Student: Which surface of the target, a SAM-dependent methyltransferase from Methanopyri, does this nanobody cover?

The target is: MTRSHVVFDVGLYRRLAEELVRDGDVVVEVGAAAGDTTVRLAERAGLVIAFEKSREMFEILRERVEGLDNVVALNEDGFEIGEVLRRTEDVDVVFIDVGGGAQPRLPLALWEAYFRVFEPREIVVRNRRLCRLLGTVEFVEEV

The starting binder is: DVQLQASGGGSVQAGGSLRLSCVASQNIFINGISGWYRQVPGSQRERVALIYQGIIVLAGSVEGRFTISRDNAKNSIYLQMNNLKPEDSAVYYCRAKKRRDYWGQGTQVTVSS

The predicted pose of the binder on its target:
Amino acid sequence: MTRSHVVFDVGLYRRLAEELVRDGDVVVEVGAAAGDTTVRLAERAGLVIAFEKSREMFEILRERVEGLDNVVALNEDGFEIGEVLRRTEDVDVVFIDVGGGAQPRLPLALWEAYFRVFEPREIVVRNRRLCRLLGTVEFVEEV
Amino acid sequence: DVQLQASGGGSVQAGGSLRLSCVASQNIFINGISGWYRQVPGSQRERVALIYQGIIVLAGSVEGRFTISRDNAKNSIYLQMNNLKPEDSAVYYCRAKKRRDYWGQGTQVTVSS
């Protein structure tokens, strides 16, 4: 039973990082950037697998998480599911913050991929355009 | 409910081969994470091989010697174990993970030197 959260801003995103992670959780973070959220996730998680595709931001991330034994930082695209599977077949929580909020396509595709592969307990996606689009949805059902 | 039945274990001399089979009562290996794990008494169960769609992950200790495969028509996964070593001796369990974890009952593999 996956619960998914789509949030407008980074403040809410990071609050959920503190609230939703339980002791010992395996967490995947896609779009770790400089590691500000990563270090919060690592406070309770048993393992954080953090993806950052930008080499420049990855170097900052790697330095930020140096000394944290429970963080694996990867300069890879978060679509590289094999990199997650090499380390764990169980993922409890997924955090997705990609595309700088401008394009909903990437966060939506990552959301679907991680839901399909792992069915994690919690998924959190930060993307303003996706929030706006989801705000227009009406689920029409036959009776 | 889904049942997994593991078979194909046995005793072989070092350097020998065995093929393990795991049959599911329902089609659960398609689009799910599936694999083989092994356990020696007193130790934690360790992952040997995993398959998900086109992705295969092998433990370093068995790479080049073991092969995992899936036959969707037979609701089965297999572990081909070649060049077996005494260190490979364990109870081997198949696993399927979709919404729930499903485990086979285990099959004993014993490799004598």
């Amino acid at each position: 039973m996956t619960r998914s959260h789509v949030v407008f801003d980074v403040g809410l995103y990071r609050r959920l990082a503190e609230e939703l992670v339980r002791d010992g959780d395996v967490v995947v973070e896609v779009g770790a950037a400089a590691g500000d959220t990563t270090v919060r996730l690592a406070e309770r998680a048993g393992l954080v697998i953090a993806f950052e595709k930008s080499r420049e931001m990855f170097e900052i991330l790697r330095e930020r998480v140096e000394g944290l034994d429970n963080v694996v930082a990867l300069n890879e695209d978060g679509f590289e599911i094999g990199e997650v599977l090499r380390r764990t077949e169980d993922v409890d929580v997924v955090f997705i913050d990609v595309g700088g909020g401008a394009q909903p396509r990437l966060p939506l595709a990552l959301w679907e991929a991680y839901f399909r592969v792992f069915e994690p307990r919690e998924i959190v996606v930060r993307n303003r355009r996706l929030c706006r689009l989801l705000g227009t949805v009406e689920f029409v059902e036959e009776v | 409910d889904v049942q997994l039945q593991a078979s194909g274990g046995g005793s072989v001399q070092a350097g020998g081969s065995l093929r393990l089979s795991c049959v599911a009562s329902q089609n659960i290996f398609i689009n799910g994470i599936s694999g083989w794990y092994r356990q020696v008494p007193g130790s934690q169960r360790e992952r040997v091989a995993l398959i998900y769609q086109g992705i295969i992950v092998l433990a370093g200790s068995v790479e080049g010697r073991f092969t995992i495969s899936r036959d969707n028509a037979k609701n089965s996964i297999y572990l081909q174990m070649n060049n077996l070593k005494p260190e490979d001796s364990a109870v081997y369990y198949c696993r399927a993970k979709k919404r729930r974890d499903y485990w086979g009952q285990g099959t004993q593999v014993t490799v004598s030197s």

Tutor: It covers a hydrophobic helical patch made of Ile81, Gly82, Leu85, Val117 and Phe118, along with Arg86, Arg116 and the acidic loop residues Glu89, Asp90 and Glu119. All structures and binding effects here are computed predictions, with no laboratory measurement behind them. Each mutation is made in the best binder so far, the template.

Student: What about asparagine in place of Arg99 in CDR3?

Tutor: Arg99 rests against the target's Glu119 and forms a salt bridge with it. Predicted binding is about the same, so the template stays. Asn99 only grazes Glu119, which suggests that this charge pair adds little.

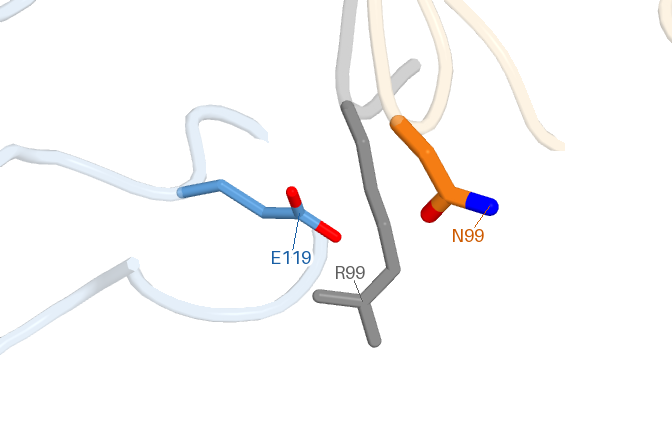
Asparagine in place of Arg99 near target Glu119, with the old side chain gray, the new one orange and the target blue. In every panel, a dashed line is a polar contact in that particular model; only those that persist from model to model count as bonds in the text.

Student: And isoleucine in place of Val57 in CDR2?

Tutor: Val57 lies against the target's Leu85 and Arg86. The mutant is expected to be a stronger binder and becomes the template. Ile57 has the same partners, and its extra carbon probably fills the space against them better while keeping valine's branched shape.

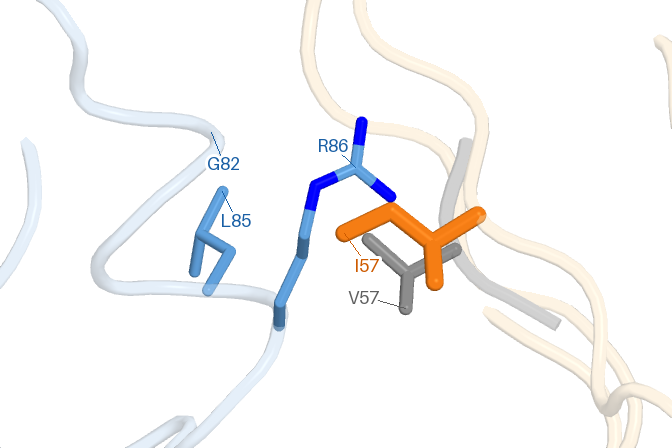
Isoleucine in place of Val57, with target Gly82, Leu85 and Arg86.

Student: What does glutamate in place of Tyr52 do?

Tutor: This CDR2 tyrosine touches the target's Leu85 and Val117 and hydrogen bonds to Arg116. Predicted binding is weaker. Glu52 keeps Val117 and forms a salt bridge with Arg116, which the binder's Asn31 and Gln53 now also touch, but it loses Leu85. A charge pair seems poor compensation for a ring covering hydrophobic surface.

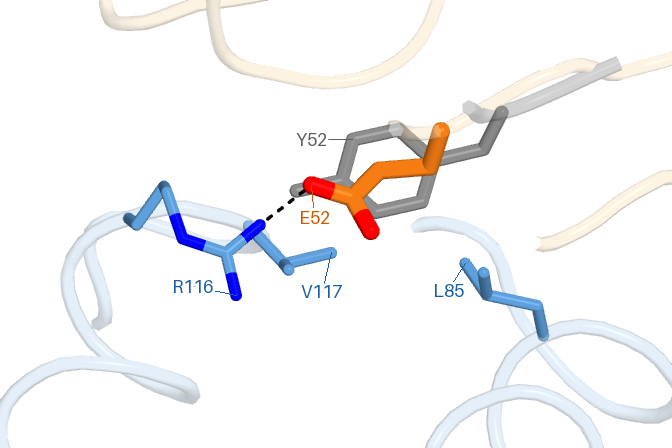
Glutamate in place of Tyr52, with target Leu85, Arg116 and Val117.

Student: And isoleucine in place of Tyr52?

Tutor: The same contacts are at stake. Predicted binding is far weaker, and no reliable bound arrangement emerges. Hydrophobicity alone appears insufficient: isoleucine lacks the ring's reach and, unlike tyrosine or glutamate, offers the target's Arg116 no polar partner.

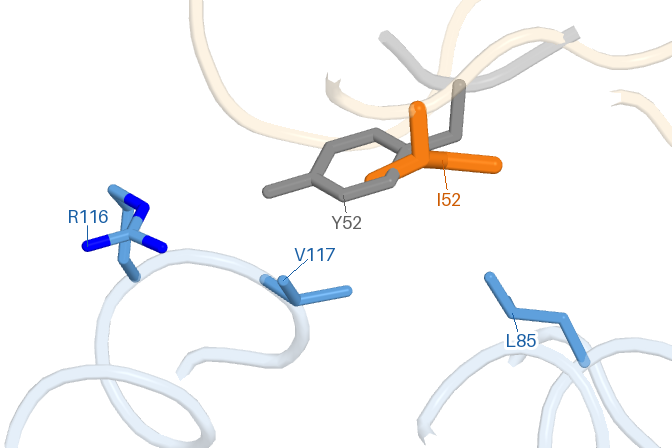
Isoleucine in place of Tyr52, with target Leu85, Arg116 and Val117.

Student: What about isoleucine in place of Leu50, phenylalanine in place of Tyr52, asparagine in place of Ile57 and histidine in place of Arg95?

Tutor: The first three, in CDR2, all touch the target's Leu85, while Arg95 in CDR3 forms a salt bridge with its Glu89. The combination is computed to be highly unfavorable, leaving the binder's placement uncertain. Hydrophobic and charged contacts may both suffer, but no single mutation can be blamed.

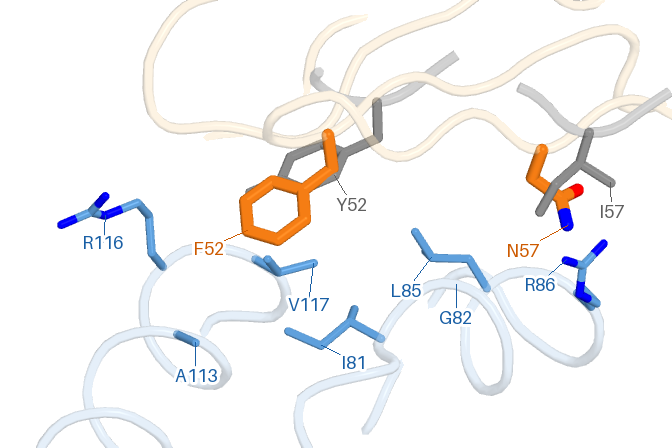
Phenylalanine in place of Tyr52 and asparagine in place of Ile57, with target residues including Leu85, Arg86 and Val117.

Student: And tryptophan in place of Ile33, asparagine in place of Tyr52, serine in place of Ile55 and threonine in place of Arg95?

Tutor: Ile33 in CDR1 touches the target's Leu85, Ile55 in CDR2 covers its Ile81 and Gly82, and the other two sit as before. This is expected to be a much weaker binder, with no dependable docking. Possibly tryptophan crowds the interface while the small polar residues leave gaps.

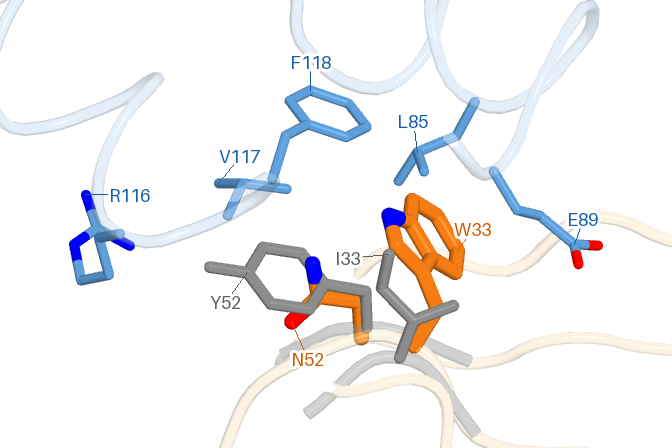
Tryptophan in place of Ile33 and asparagine in place of Tyr52, overlaid on the template's pose near target Leu85, Val117 and Phe118.

Student: What about histidine in place of Gly32?

Tutor: This CDR1 glycine has no lasting contact with the target. Predicted binding is stronger, and His32 joins Ile57 in the template. The histidine makes no steady contact either, but the binder's Ile33, Lys97 and Lys98 gain contacts with the target's Val117, Glu89 and Glu119, respectively. Replacing a flexible glycine may settle the neighboring loops.

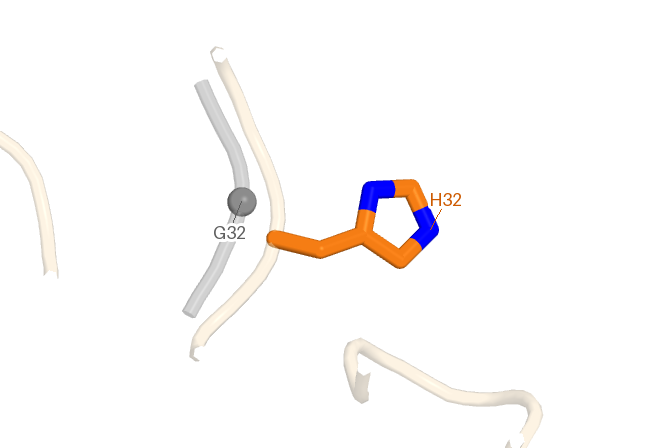
Histidine in place of Gly32, with no target residue close enough to draw.

Student: And glycine in place of Gln53?

Tutor: In the template, this CDR2 glutamine has no steady partner on the target. Predicted binding is essentially unchanged, and Gln53 stays. Glycine finds no partner either, so the side chain seems to matter little.

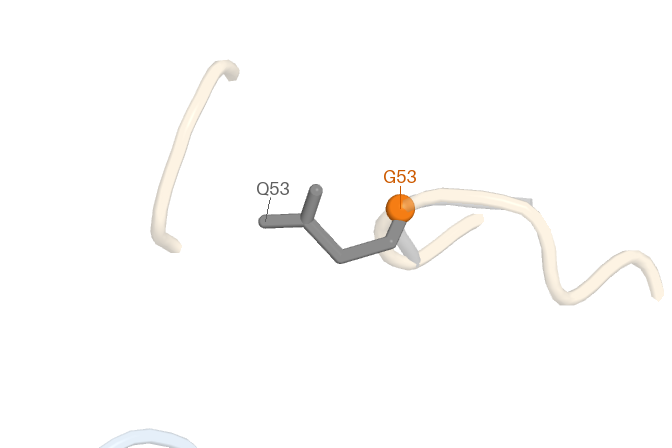
Glycine in place of Gln53, with no target residue in drawing range.

Student: What about glycine in place of Ile33, threonine in place of Ile55, leucine in place of Ile57 and arginine in place of Lys97?

Tutor: Ile33 now touches the target's Leu85, Glu89, Val117 and Phe118, the other isoleucines line the helix carrying Leu85, and Lys97 in CDR3 pairs with the target's Asp90. Predicted binding is far weaker, with no trustworthy complex. Glycine could leave a cavity, though its effect cannot be separated from the rest.

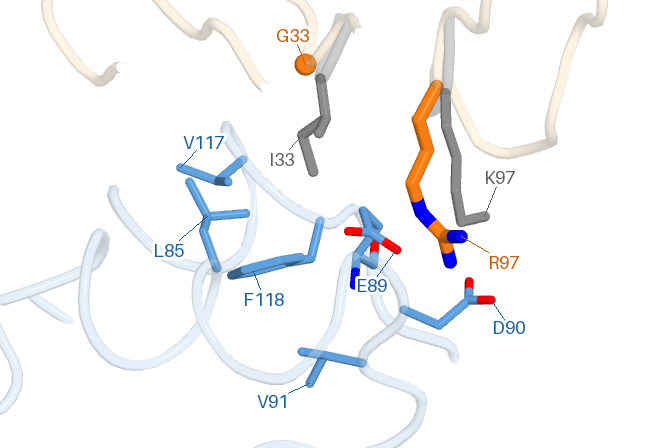
Arginine in place of Lys97 and glycine in place of Ile33, overlaid on the template's pose near target Leu85, Glu89, Asp90 and Phe118.

Student: And arginine in place of Lys97 alone?

Tutor: Lys97 lies along the target's Glu89 and Asp90, forming a salt bridge with the latter. The mutation is computed to be unfavorable. Arginine keeps the bridge but loses the packing, and the binder's Ile33 and Leu50 lose the target's Val117 and Leu85, respectively. The bulkier head group probably fits less well despite its matching charge.

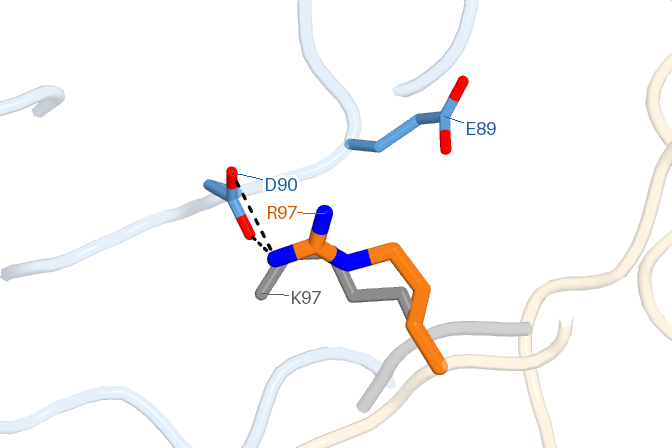
Arginine in place of Lys97, with target Glu89 and Asp90.

Student: What does threonine in place of Asn31 do?

Tutor: Asn31 in CDR1 makes no consistent target contact. Predicted binding stays about level, so the mutation is not kept. Thr31 also lacks a partner, and a new hydrogen bond from the binder's Arg99 to the backbone of the target's Met1 brings no evident benefit.

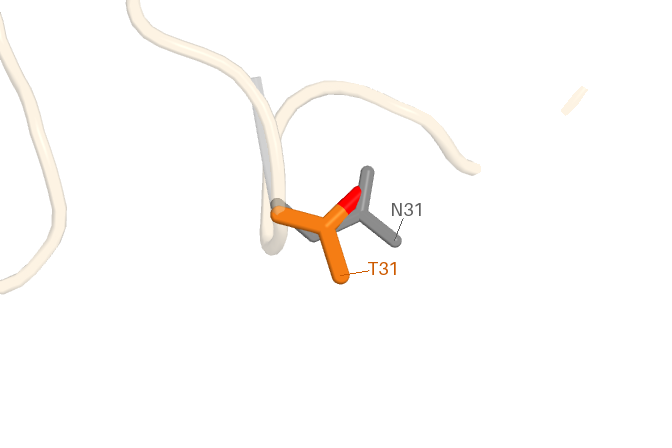
Threonine in place of Asn31, with no target residue near enough to show.

Student: What about tyrosine in place of Leu50, histidine in place of Tyr52, leucine in place of Ile55 and glutamate in place of Lys98?

Tutor: The three CDR2 residues meet around the target's Leu85, and Lys98 in CDR3 touches its Glu119. The mutant is expected to be a far weaker binder and cannot be placed with confidence. Reshaped packing and repulsion from Glu119 are both plausible causes.

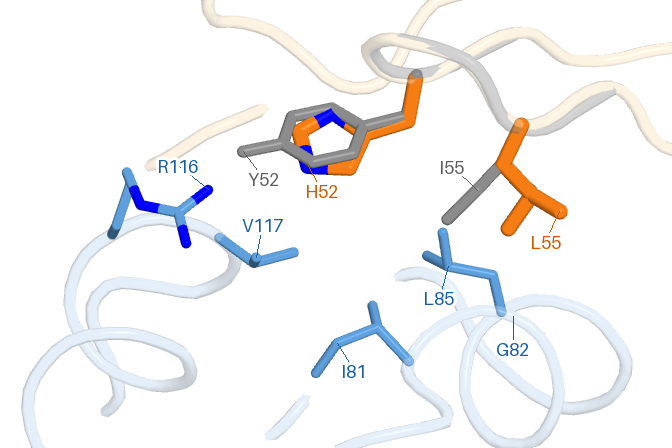
Histidine in place of Tyr52 and leucine in place of Ile55, overlaid on the template's pose near target Ile81, Leu85 and Val117.

Student: And aspartate in place of Arg100?

Tutor: Arg100 in CDR3 has no steady hold on the target. The charge reversal is computed to be roughly neutral, and the template stays. The binder's Leu50 loses contact with the target's Leu85, but Asp100 itself engages nothing, which may explain the tolerance.

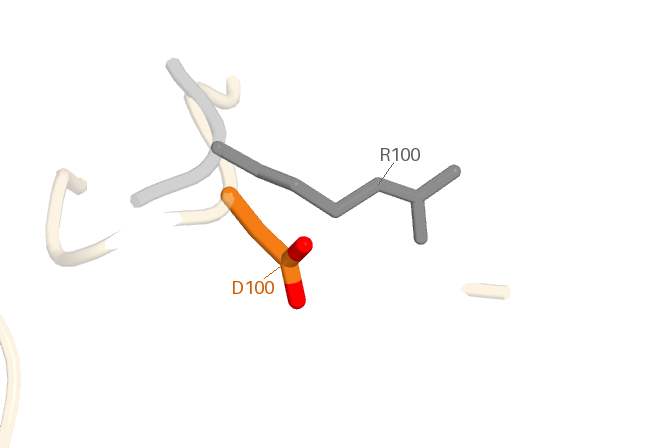
Aspartate in place of Arg100, with no target residue close enough to draw.

Student: What about serine in place of Tyr52, arginine in place of Ile55, aspartate in place of Ile57 and threonine in place of Arg95?

Tutor: The CDR2 trio covers the target's Ile81, Gly82, Leu85, Arg86 and Val117, and Arg95 pairs with its Glu89. Predicted binding is much weaker, with no convincing bound position. Polar and charged groups probably suit the hydrophobic patch poorly, and threonine cannot form a salt bridge, but each mutation's share is unknown.

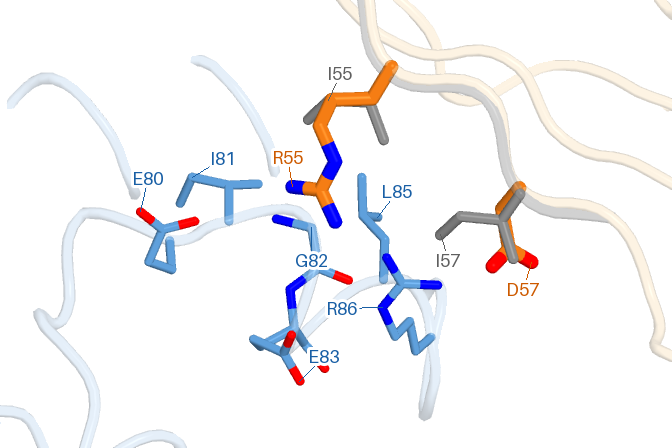
Arginine in place of Ile55 and aspartate in place of Ile57, overlaid on the template's pose near target Ile81, Gly82, Leu85 and Arg86.

Student: And valine in place of Ile28, aspartate in place of Gly54, aspartate in place of Arg100 and serine in place of Asp101?

Tutor: These span all three CDRs, and none steadily touches the target. The set is computed to be favorable, and all four enter the template. The new residues make no steady contacts either. In the binder's framework, Tyr37 gains packing against the target's Glu89 while Arg47 loses it, which hardly explains the result. Asp101 lies near the target's Asp90 in the starting design, so reduced repulsion is conceivable, but no mutation can take individual credit.

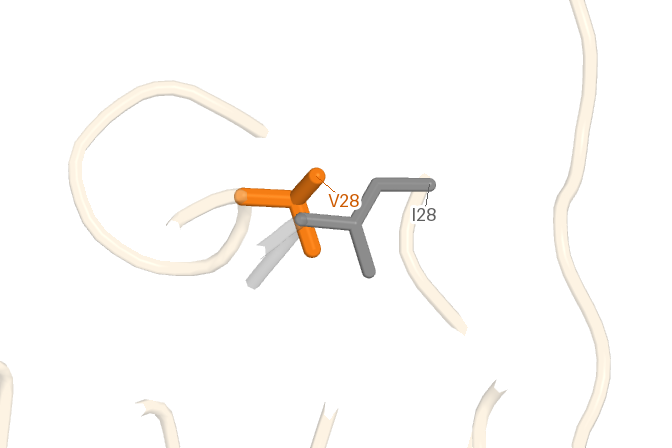
Valine in place of Ile28, with no target residue in drawing range.

Student: What about phenylalanine in place of Ile33, tryptophan in place of Tyr52, valine in place of Arg95 and leucine in place of Arg99?

Tutor: Ile33 and Tyr52 both touch the target's Val117, Arg95 pairs with its Glu89, and Arg99 now reaches its Met1, Thr2 and Glu119 backbone. This is expected to be a far weaker binder, and its contacts are too uncertain to read. Larger rings may crowd the patch, while losing both arginines removes positive charge facing the acidic loops.

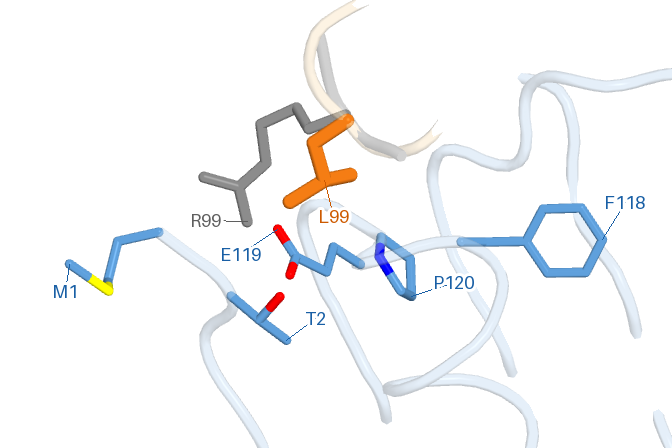
Leucine in place of Arg99, overlaid on the template's pose near target Met1, Thr2 and Glu119.

Student: And methionine in place of Lys97?

Tutor: Lys97 still lies against the target's Glu89 and pairs with Asp90. Predicted binding is far weaker. Methionine keeps only the Glu89 contact, and the binder's Ile33, Tyr37 and Leu50 each lose some packing. Together with the arginine mutant, this suggests the site needs both lysine's charge and its slender shape.

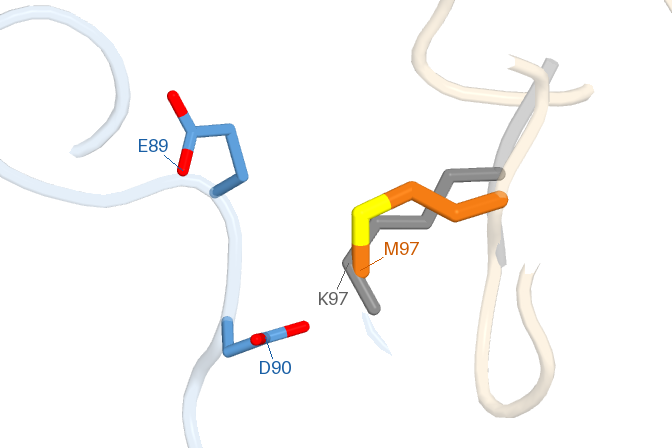
Methionine in place of Lys97, with target Glu89 and Asp90.

Student: What does valine in place of Ile33 do?

Tutor: Ile33 nestles among the target's Leu85, Glu89, Val117 and Phe118. The mutation is computed to be unfavorable. Valine retains only Leu85, probably because it is too short to span both helices.

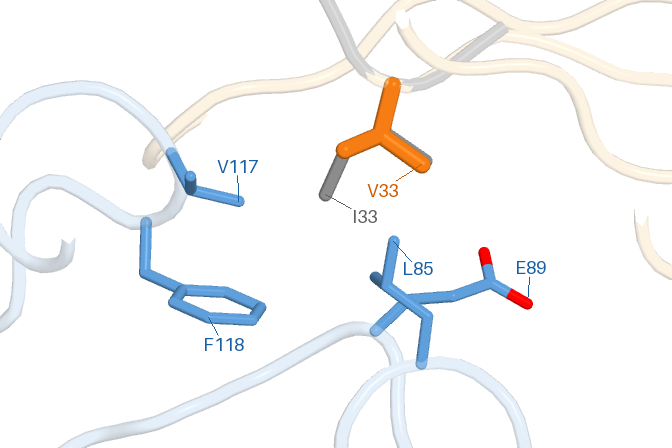
Valine in place of Ile33, with target Leu85, Glu89, Val117 and Phe118.

Student: Which design comes out best overall?

Tutor: The template carrying Val28, His32, Asp54, Ile57, Asp100 and Ser101. It is expected to be a far stronger binder than the starting design, and its interface is predicted with confidence.

Its sequence is: DVQLQASGGGSVQAGGSLRLSCVASQNVFINHISGWYRQVPGSQRERVALIYQDIIILAGSVEGRFTISRDNAKNSIYLQMNNLKPEDSAVYYCRAKKRDSYWGQGTQVTVSS

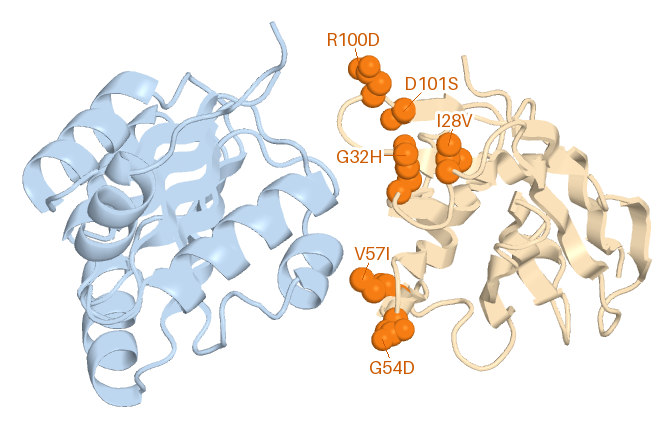
The whole final complex, with the target pale blue, the binder pale orange and side chains that differ from the start as orange spheres.

Student: So what does this target want from a binder?

Tutor: The predictions favor closely fitted hydrophobic side chains over its helices: isoleucine at binder positions 33 and 57 and tyrosine at 52. Leu50 and Ile55 complete that cover, though neither is mutated alone.

At the target's Glu89 and Asp90, they favor positive charge, most clearly lysine at binder position 97. The binder's Arg47, Arg95 and Tyr37 also engage Glu89, but their individual worth is untested. The salt bridge to the target's Glu119 looks dispensable, while loop positions without direct contact, such as the binder's His32, can help.

The predictions argue against shortening Ile33, trading Tyr52 for glutamate or isoleucine, altering the charge or shape of Lys97, and replacing several interface residues at once.